# Designing a nanobody against a DUF1307 protein

The target is a DUF1307 domain-containing protein from Faecalicoccus: MNGGVMEVSSDFEYNKDKDIILSQKQHTLITVSDQNTYDQMVQTFQASQQANDYKDIKGVSYSFENNDENLSIDETIDINFNTISSDDYHVMVNGQTDVKGTSSPIISATKTKENLESMGFVCEMQ

The starting nanobody, numbered sequentially along its chain: QVQLVESGGGLVQAGGSLRLSCAASGFTISTYRTYWYRQAPGKEREWVAAINSSGSTTRYADSVKGRFTISRDNAKNTVYLQMNSLKPEDTAVYYCNVFGRVGFIPRDIYWGQGTQVTVSA

Co-folded model of the target and the binder:
């Protein structure tokens, strides 16, 4: 995003013994400084809902809220990994799959933490 | 340096066909989902079609199902919209868009400049 600030946080529930993710709640706040960029951003997020990328997927809750005064978008994505199918998860995650089958995806908590840290996130396990 | 450029718009009579192209430069489109949108004068931009990165999954708005086909040629770094059985209601500026995520983090959001499609009765 040109001329903007993005703040991202995710909370994961996981089974420590099995090293698997159970749920993820992600909050993304995007603020831009320019009206034209803001208008395009809002259209993009509205279009994502229209394209049904996340809407009506079992195990996924998606919403966003735009703020015309602050020129910001507040996006929330919740994923229940016990409910979402591997096929639906594959469709949602651009170009990333390591699962073949009909059951819910099994995703390593440790590998997820490593991946996020490689992207510059600070991760805490409790 | 990063661009999406739409082409192939024009004037066509109702019942006719057009093929729109969306050419990417400065980045590789093959790793992204790609979308077509349209905006008629005085109306909000509406989604038309979507294609995943490999081209194996396509989706369409109800108003264009059976008439429009989205496709991609990743070797040419280009996405297409084949529009058949055009109606005056399809008159709009057509835009292509890339919305990329790493995991679920928005990273790359690119729009083209648009190409005009006008369908005469």
């Amino acid at each position: 995003m040109n001329g903007g600030v993005m703040e991202v946080s995710s909370d994961f529930e996981y089974n420590k013994d099995k090293d698997i993710i159970l749920s993820q709640k992600q909050h993304t706040l995007i603020t831009v400084s320019d009206q034209n960029t803001y208008d395009q951003m809002v259209q993009t997020f509205q279009a994502s809902q229209q394209a049904n990328d996340y809407k009506d997927i079992k195990g996924v809750s998606y919403s966003f809220e735009n703020n015309d005064e602050n020129l910001s978008i507040d996006e929330t994505i919740d994923i229940n990994f016990n409910t979402i199918s591997s096929d639906d998860y594959h469709v949602m995650v651009n170009g990333q799959t390591d699962v073949k089958g009909t059951s819910s995806p099994i995703i390593s908590a440790t590998k997820t933490k490593e991946n996020l840290e490689s992207m510059g996130f600070v991760c805490e396990m409790q | 340096q990063v661009q999406l450029v739409e082409s192939g718009g024009g004037l066509v009579q109702a019942g006719g066909s057009l093929r729109l192209s969306c050419a990417a430069s400065g980045f590789t489109i093959s790793t992204y989902r790609t979308y077509w949108y349209r905006q008629a004068p005085g109306k909000e931009r509406e989604w038309v079609a979507a294609i995943n990165s490999s081209g194996s999954t396509t989706r369409y708005a109800d108003s264009v199902k059976g008439r429009f086909t989205i496709s991609r040629d990743n070797a040419k770094n280009t996405v297409y919209l084949q529009m058949n059985s055009l109606k005056p209601e399809d008159t709009a500026v057509y835009y292509c868009n890339v919305f990329g995520r790493v995991g679920f983090i928005p990273r790359d959001i690119y729009w083209g400049q648009g190409t005009q499609v006008t369908v005469s009765a």

All structures and binding effects described here are computed, not measured.

## The CDR3 loop and binder position 53

What do F99->I and R107->P do in the binder's third binding loop, CDR3? The starting design has no reliable placement on the target, so neither original residue has known contacts.

Result: The variant underperforms in silico, and the start remains the incumbent, the best design so far. The placement is still uncertain, so contacts cannot explain the difference.

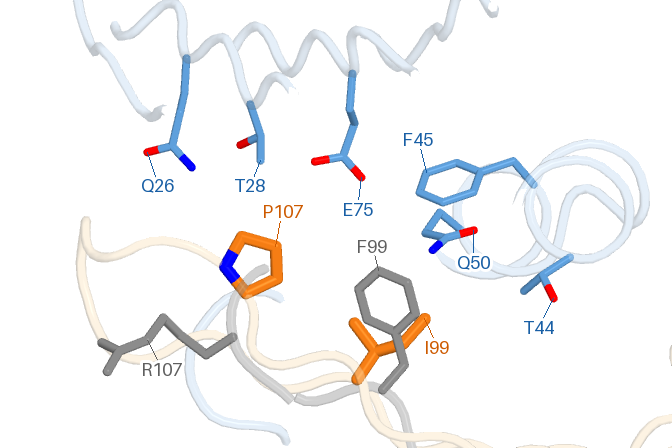
F99->I and R107->P, with old side chains gray, new ones orange, and target residues including Q26, T44 and E75 blue. Only one of the repeated predictions is pictured each time, with dashes for its possible hydrogen bonds; the text counts only contacts that most of the models share.

How does the starting design respond to S53->Y in CDR2 with G100->R and R107->Y in CDR3? Again, the old residues have no assignable partners.

Result: Predicted affinity rises, and all three replacements enter the incumbent. The binder now has a defined placement. Its Y53 lies against target V91 and G95, its Y107 forms a backbone-to-backbone hydrogen bond with target M1, and its R100 finds no consistent partner. The tyrosines may help seat the loops, but no replacement is tested alone.

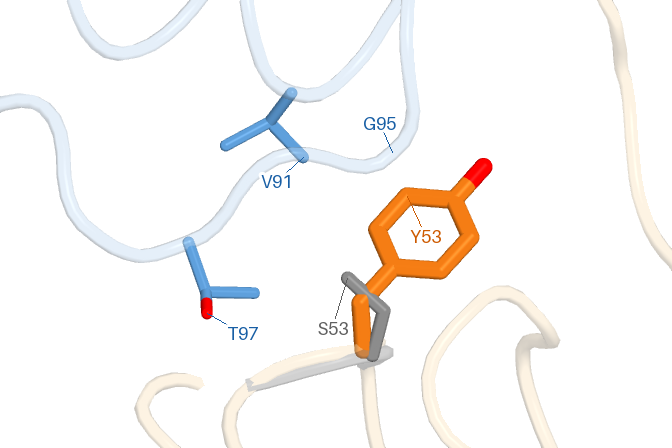
S53->Y near target V91, G95 and T97, with the old binder superimposed on the new pose.

What follows from P106->D alone? This CDR3 proline rests against target M6, T28, I30, F45 and E75.

Result: The replacement is predicted to improve binding and is kept. D106 only grazes target M1, N2 and M6, but its neighbor Y107 now meets target M6, I30 and F45. Binder R101, F104 and I105 lose contact with target Y54, Y89 and M6, respectively. Removing the rigid proline probably lets the loop rearrange so that the tyrosine takes over this hydrophobic patch.

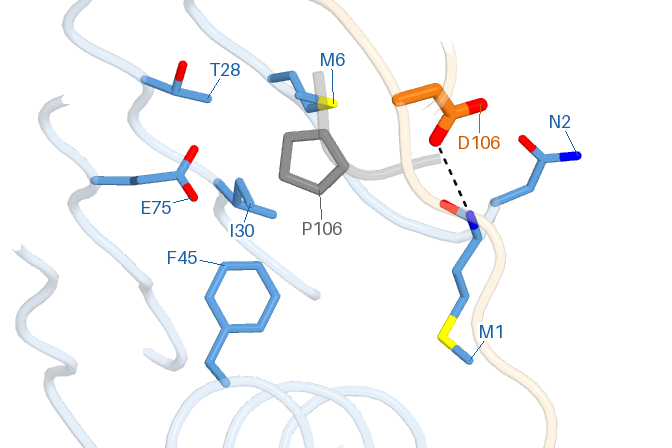
P106->D among target M1, N2, M6, T28, I30, F45 and E75.

What happens when N97->A, F104->V and Y107->G shorten side chains along CDR3? Binder N97 hydrogen-bonds to target T44. Binder F104 touches target Q26 and V93, with a backbone hydrogen bond to Q26. Binder Y107 covers target M6, I30 and F45 and hydrogen-bonds to E75.

Result: Predicted affinity falls sharply, and the incumbent stands. The binder can no longer be placed reliably. Lost aromatic surface and side-chain hydrogen bonds are plausible causes, though their shares cannot be separated.

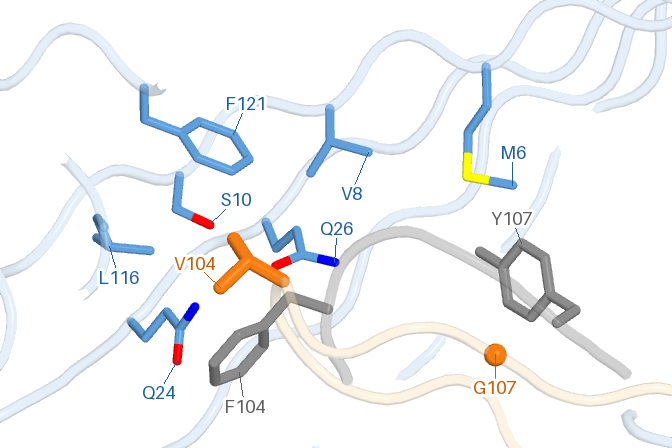
F104->V and Y107->G with target M6, V8, S10, Q26, L116 and F121.

How do Y53->T, Y107->L and I109->V fare together? Binder Y53 leans on target V91, binder Y107 engages target M6, I30, F45 and E75, and binder I109 sits against target M41 and T44.

Result: This variant underperforms by a wide margin in silico and is set aside. No dependable binding arrangement emerges. Leucine and valine are still hydrophobic, so size and shape may matter here, although the loss of the ring at binder position 53 could also be responsible.

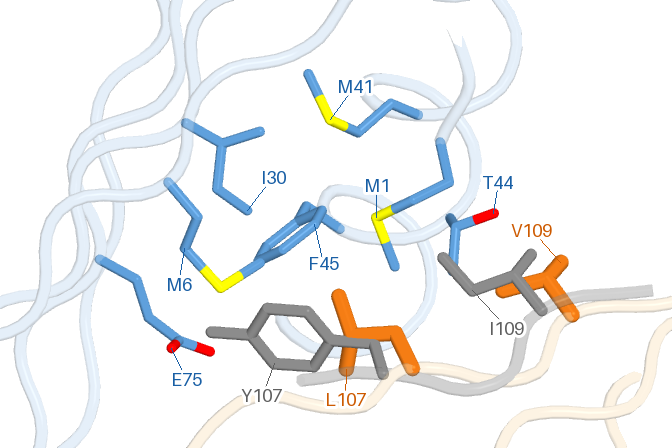
Y107->L and I109->V beside target M6, I30, M41, T44, F45 and E75.

What is the effect of Y53->K with I105->F? Binder Y53 contacts target V91, while I105 in CDR3 contacts target F121.

Result: The pair is predicted to impair binding severely, leaving the incumbent unchanged. The placement becomes uncertain. A charged lysine may suit the nonpolar V91 poorly, or the added ring may crowd the loop, but there are no contacts to check either idea against.

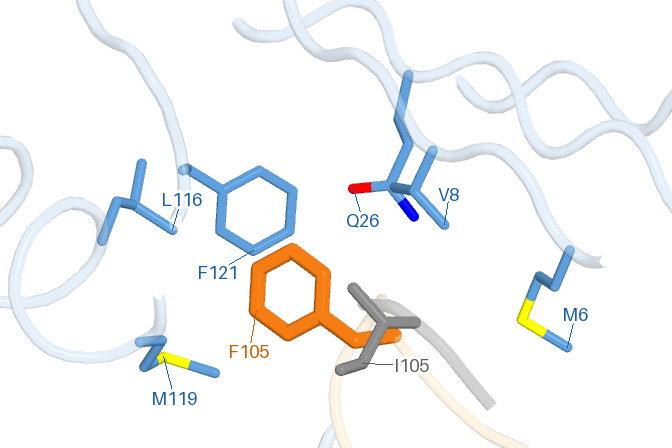
I105->F near target M6, V8, Q26, L116, M119 and F121.

What do F99->W and I109->P do on the flanks of CDR3? Both old residues face a target helix, F99 at its T44 and I109 at its M41 and T44.

Result: Predicted affinity falls steeply, and neither replacement is kept. The variant has no trustworthy position on the target. Tryptophan adds bulk, while proline restricts the backbone and removes a hydrogen-bond donor, so either might disturb the fit against the helix.

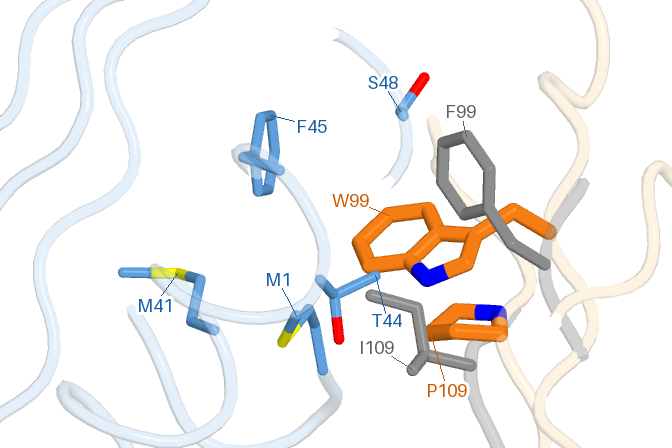
F99->W and I109->P with target M1, M41, T44, F45 and S48.

## The tip of CDR3

How does the tip respond to G103->L and I105->E? Binder G103 makes a backbone-to-backbone hydrogen bond with target V93, and binder I105 touches target F121.

Result: The variant outperforms the incumbent in silico and takes its place. L103 nestles against target I77, M92 and V93, and its backbone now bonds to that of M92. E105 only brushes target M6 and V93. Elsewhere, binder T31 and Y53 reach target Q96 and binder F99 reaches target S48. Binder R101 gives up a hydrogen bond to target Y54, and binder F104 loses its bond to target Q26 and its contact with V93. Leucine filling a hydrophobic space is a likely contributor, though the two replacements arrive together.

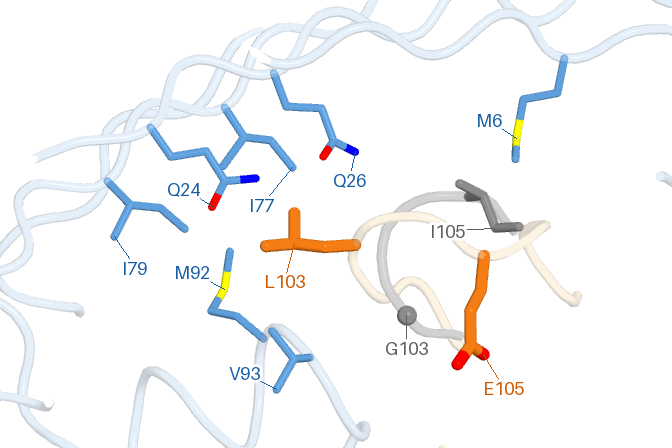
G103->L and I105->E among target M6, Q26, I77, M92 and V93.

What comes of R101->N with F104->M? Binder R101 hydrogen-bonds to target T28 and forms a salt bridge with target E75. Binder F104 lies across target V8, S10, Q26, L116 and F121.

Result: These replacements are predicted to impair binding and are dropped. N101 hydrogen-bonds to target Y54 instead, while M104 retains most of the ring's partners and bonds through its backbone to target Q26. The missing salt bridge or the more flexible methionine may carry a cost, but smaller shifts across the interface blur the explanation.

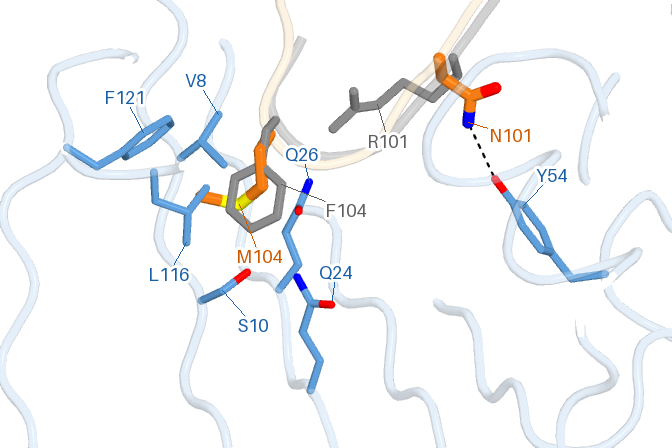
R101->N and F104->M with target V8, S10, Q26, Y54, L116 and F121.

What about the conservative pair R100->K and V102->I? Binder R100 hydrogen-bonds to the backbone of target N94, and binder V102 rests on target V93 and N94.

Result: Predicted affinity falls, so the incumbent stays. K100 has no lasting partner, I102 touches target V93 and G95, and binder T31 and Y53 both lose target Q96. Lysine may not reproduce arginine's hydrogen-bond geometry, and the larger isoleucine may nudge this stretch of the target.

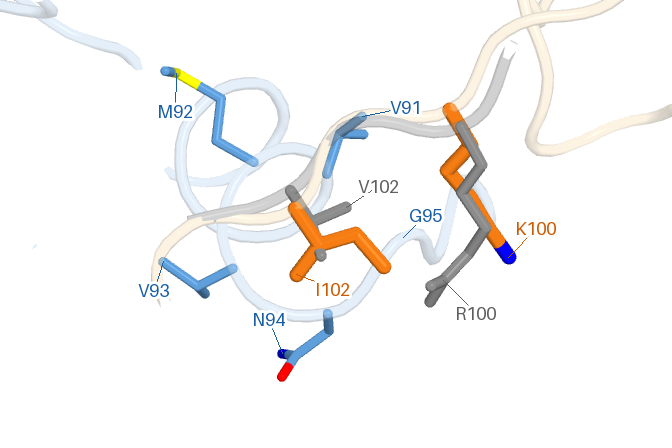
R100->K and V102->I alongside target V91, M92, V93, N94 and G95.

What does L103->V do by itself? The leucine contacts target I77, M92 and V93, with a backbone-to-backbone hydrogen bond to M92.

Result: Valine underperforms leucine in silico and is not adopted. V103 preserves the bond and contact with M92 and adds a backbone hydrogen bond to target Q26, but misses I77 and V93. Binder T31 and Y53 also lose target Q96. The shorter side chain probably leaves the hydrophobic space partly empty.

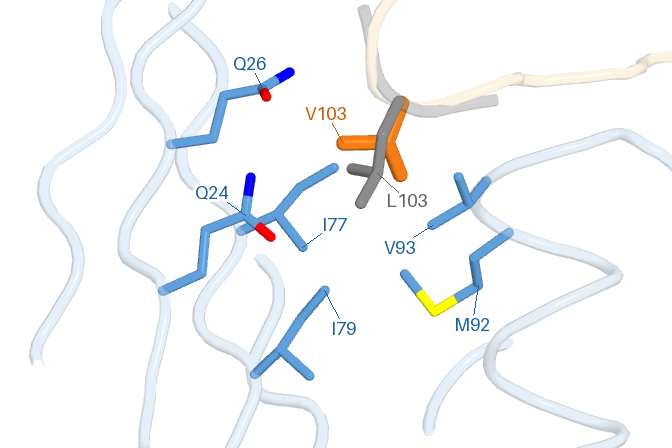
L103->V near target Q26, I77, I79, M92 and V93.

And what does L103->E do at the same site, where leucine meets target I77, M92 and V93?

Result: Predicted affinity falls a long way, and leucine stays. E103 touches target V93 but lacks the backbone bond to M92. Binder contacts with target Q96 and between binder F99 and target S48 disappear, although binder Y107 regains target M6, F45 and E75. Placing a charge among nonpolar side chains is probably costly. Together with the valine variant, this suggests that the site rewards both hydrophobicity and reach.

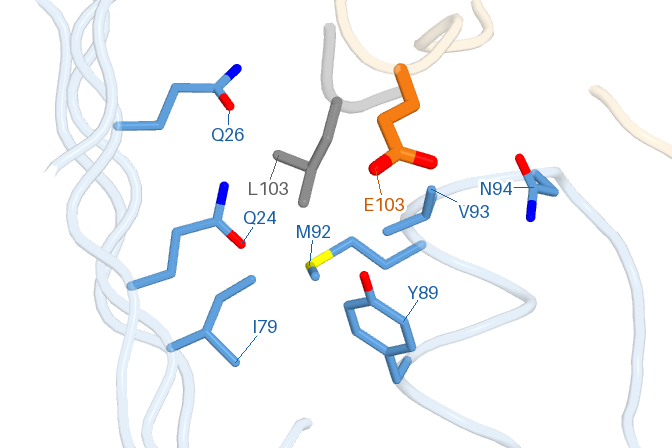
L103->E near target Q26, I79, Y89, M92, V93 and N94.

## CDR1 and the neighboring CDR3 contacts

What happens when T31->N in CDR1 accompanies R101->N and F104->M? Binder T31 touches target G95 and Q96, binder R101 engages target T28 and E75, and binder F104 covers target V8, S10, Q26, L116 and F121.

Result: Predicted affinity is essentially unchanged, and the incumbent is retained. N31 only skims target Q96, while N101 and M104 make the same contacts as before. Binder Y37, Y53 and Y107 gain contact with target Q43, G95 and M6, respectively. Since the CDR3 pair alone underperforms in silico, T31->N appears to offset its cost, though the asparagine's own contacts do not explain how.

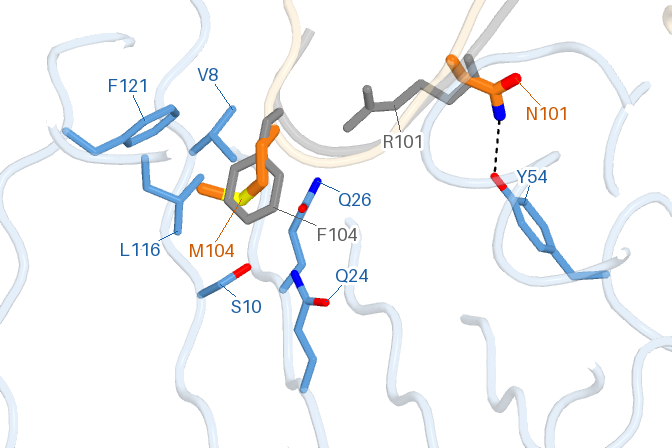
The R101->N and F104->M portion of this variant, with target V8, S10, Q26, Y54, L116 and F121.

How does R33->Y fare alone? This CDR1 arginine lies against target D53 and forms a salt bridge with it.

Result: The replacement is predicted to impair binding greatly and is discarded. Y33 touches target D53 and Y54 and hydrogen-bonds to the Y54 backbone, but it has no charge to pair with the aspartate. Other contacts shift, including the loss of binder R100's bond to target N94. The new contacts apparently cannot make up for the salt bridge and these disturbances.

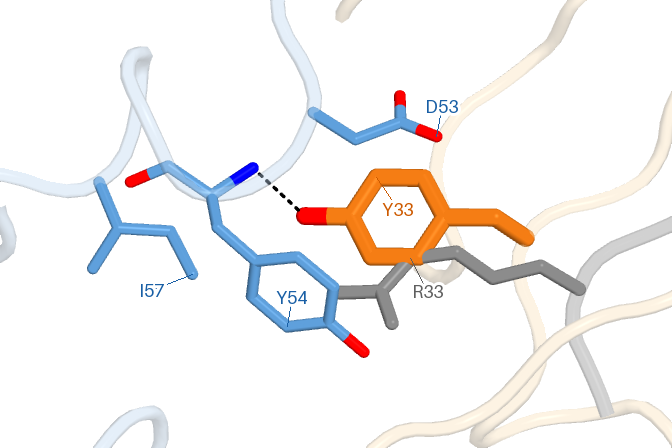
R33->Y beside target D53, Y54 and I57.

What do R33->K and Y107->R do together? Binder R33 pairs with target D53, and in this incumbent Y107 rests on target I30 and M41.

Result: In silico, the variant underperforms heavily, so the incumbent remains. K33 preserves the salt bridge but not the close packing with D53. R107 touches target F45 and forms a salt bridge with target E75, leaving I30 and M41. Charge pairing alone seems insufficient, perhaps because arginine's flat end at 33 or the ring at 107 provides a better fit.

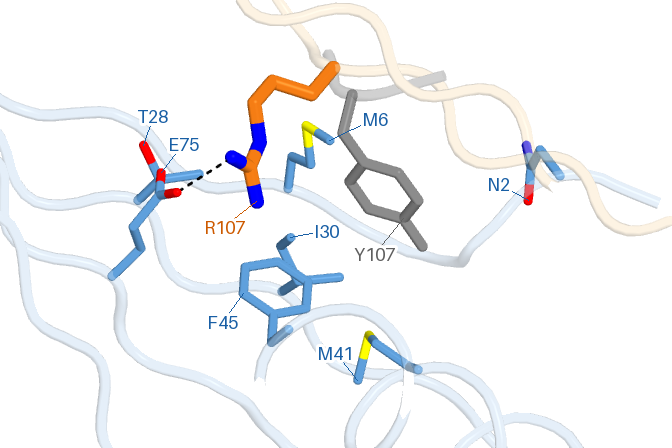
Y107->R among target M6, I30, M41, F45 and E75.

What is the combined effect of R33->K, Y35->K and R101->I? Binder R33 and Y35, both in CDR1, bond to target D53, and Y35 also lies on target A47 and S48. Binder R101 links to target T28 and E75.

Result: Predicted affinity falls drastically, and nothing is carried forward. The binder loses its defined placement. Disturbing the polar contacts at both acidic target residues at once is a possible cause, but no single replacement can be blamed.

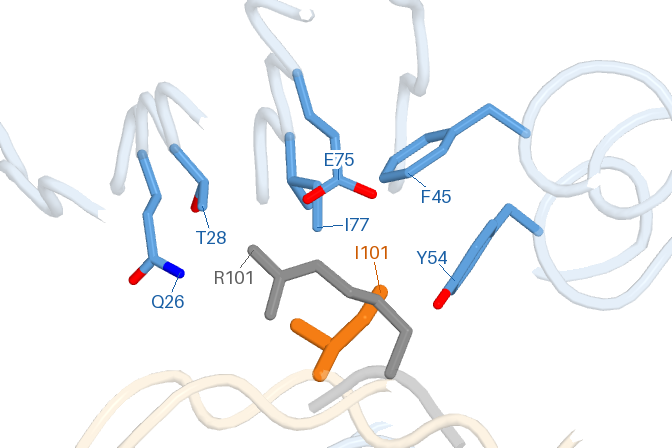
R101->I with target Q26, T28, F45, Y54, E75 and I77.

How do R101->L and D108->S affect CDR3? Binder R101 bonds to target T28 and E75, whereas binder D108 makes only glancing contact with target N2.

Result: The pair is predicted to impair binding strongly, and the incumbent holds. No reliable complex is obtained. Both variants with a nonpolar residue at 101 lose their placement, while those with asparagine keep it. This hints at a need for polarity, although each carries other replacements.

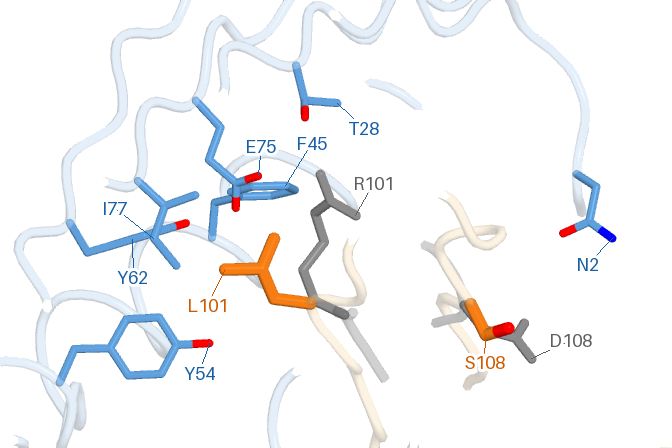
R101->L and D108->S with target N2, T28, F45, Y54 and E75.

What follows from S30->A in CDR1 and D106->E in CDR3? Both old residues are peripheral, with S30 grazing target Q96 and D106 grazing target N2 and M6.

Result: This variant underperforms in silico and is not kept. A30 has no consistent partner, and E106 lies against target M1 and M6. Binder Y53 loses target Q96, and binder R100 loses its bond to target N94. The longer acid may sit poorly against the methionines, though the alanine could also contribute.

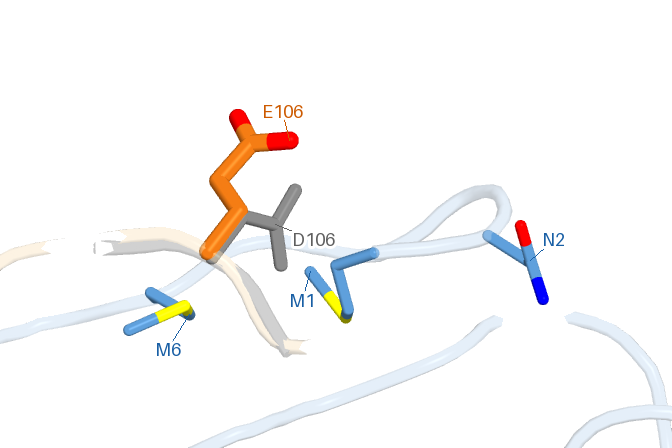
D106->E beside target M1, N2 and M6.

## The whole interface

The best design overall carries S53->Y, G100->R, G103->L, I105->E, P106->D and R107->Y. It far outperforms the start in silico and has a confidently predicted interface.

Its sequence is: QVQLVESGGGLVQAGGSLRLSCAASGFTISTYRTYWYRQAPGKEREWVAAINYSGSTTRYADSVKGRFTISRDNAKNTVYLQMNSLKPEDTAVYYCNVFRRVLFEDYDIYWGQGTQVTVSA

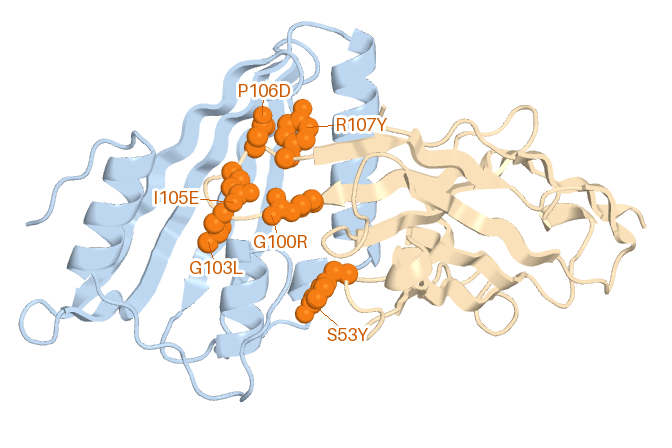
The final complex, with the target pale blue, the binder pale orange, and side chains that differ from the start as orange spheres.

The predictions favor a CDR3 that covers the target's hydrophobic patches. The clearest case is leucine at binder position 103, against target I77, M92 and V93. Binder F104 covers target V8, L116 and F121, with methionine tolerated in one combination. Binder Y107, I109 and F99 cover target I30 and the helix around M41 and T44, while Y53 in CDR2 meets target V91 and Q96. Support for these other residues comes from combined replacements.

Among polar contacts, the predictions favor arginine at binder position 33 for target D53, arginine at 100 for the target N94 backbone, and a polar residue at 101, where arginine reaches target T28 and E75. Binder Y35, R59 and N97 add bonds to target D53, D56 and T44, respectively, and framework residues Y37, R45, W47 and W111 line the target helix from Q40 to A51. Acidic side chains are accommodated at binder positions 105 and 106, where E105 and D106 make little contact.

The predictions argue against shortening or charging binder L103, putting tyrosine at 33, or keeping proline at 106. More tentatively, they disfavor removing the rings at 53 and 107, making 101 nonpolar, or placing proline at 109.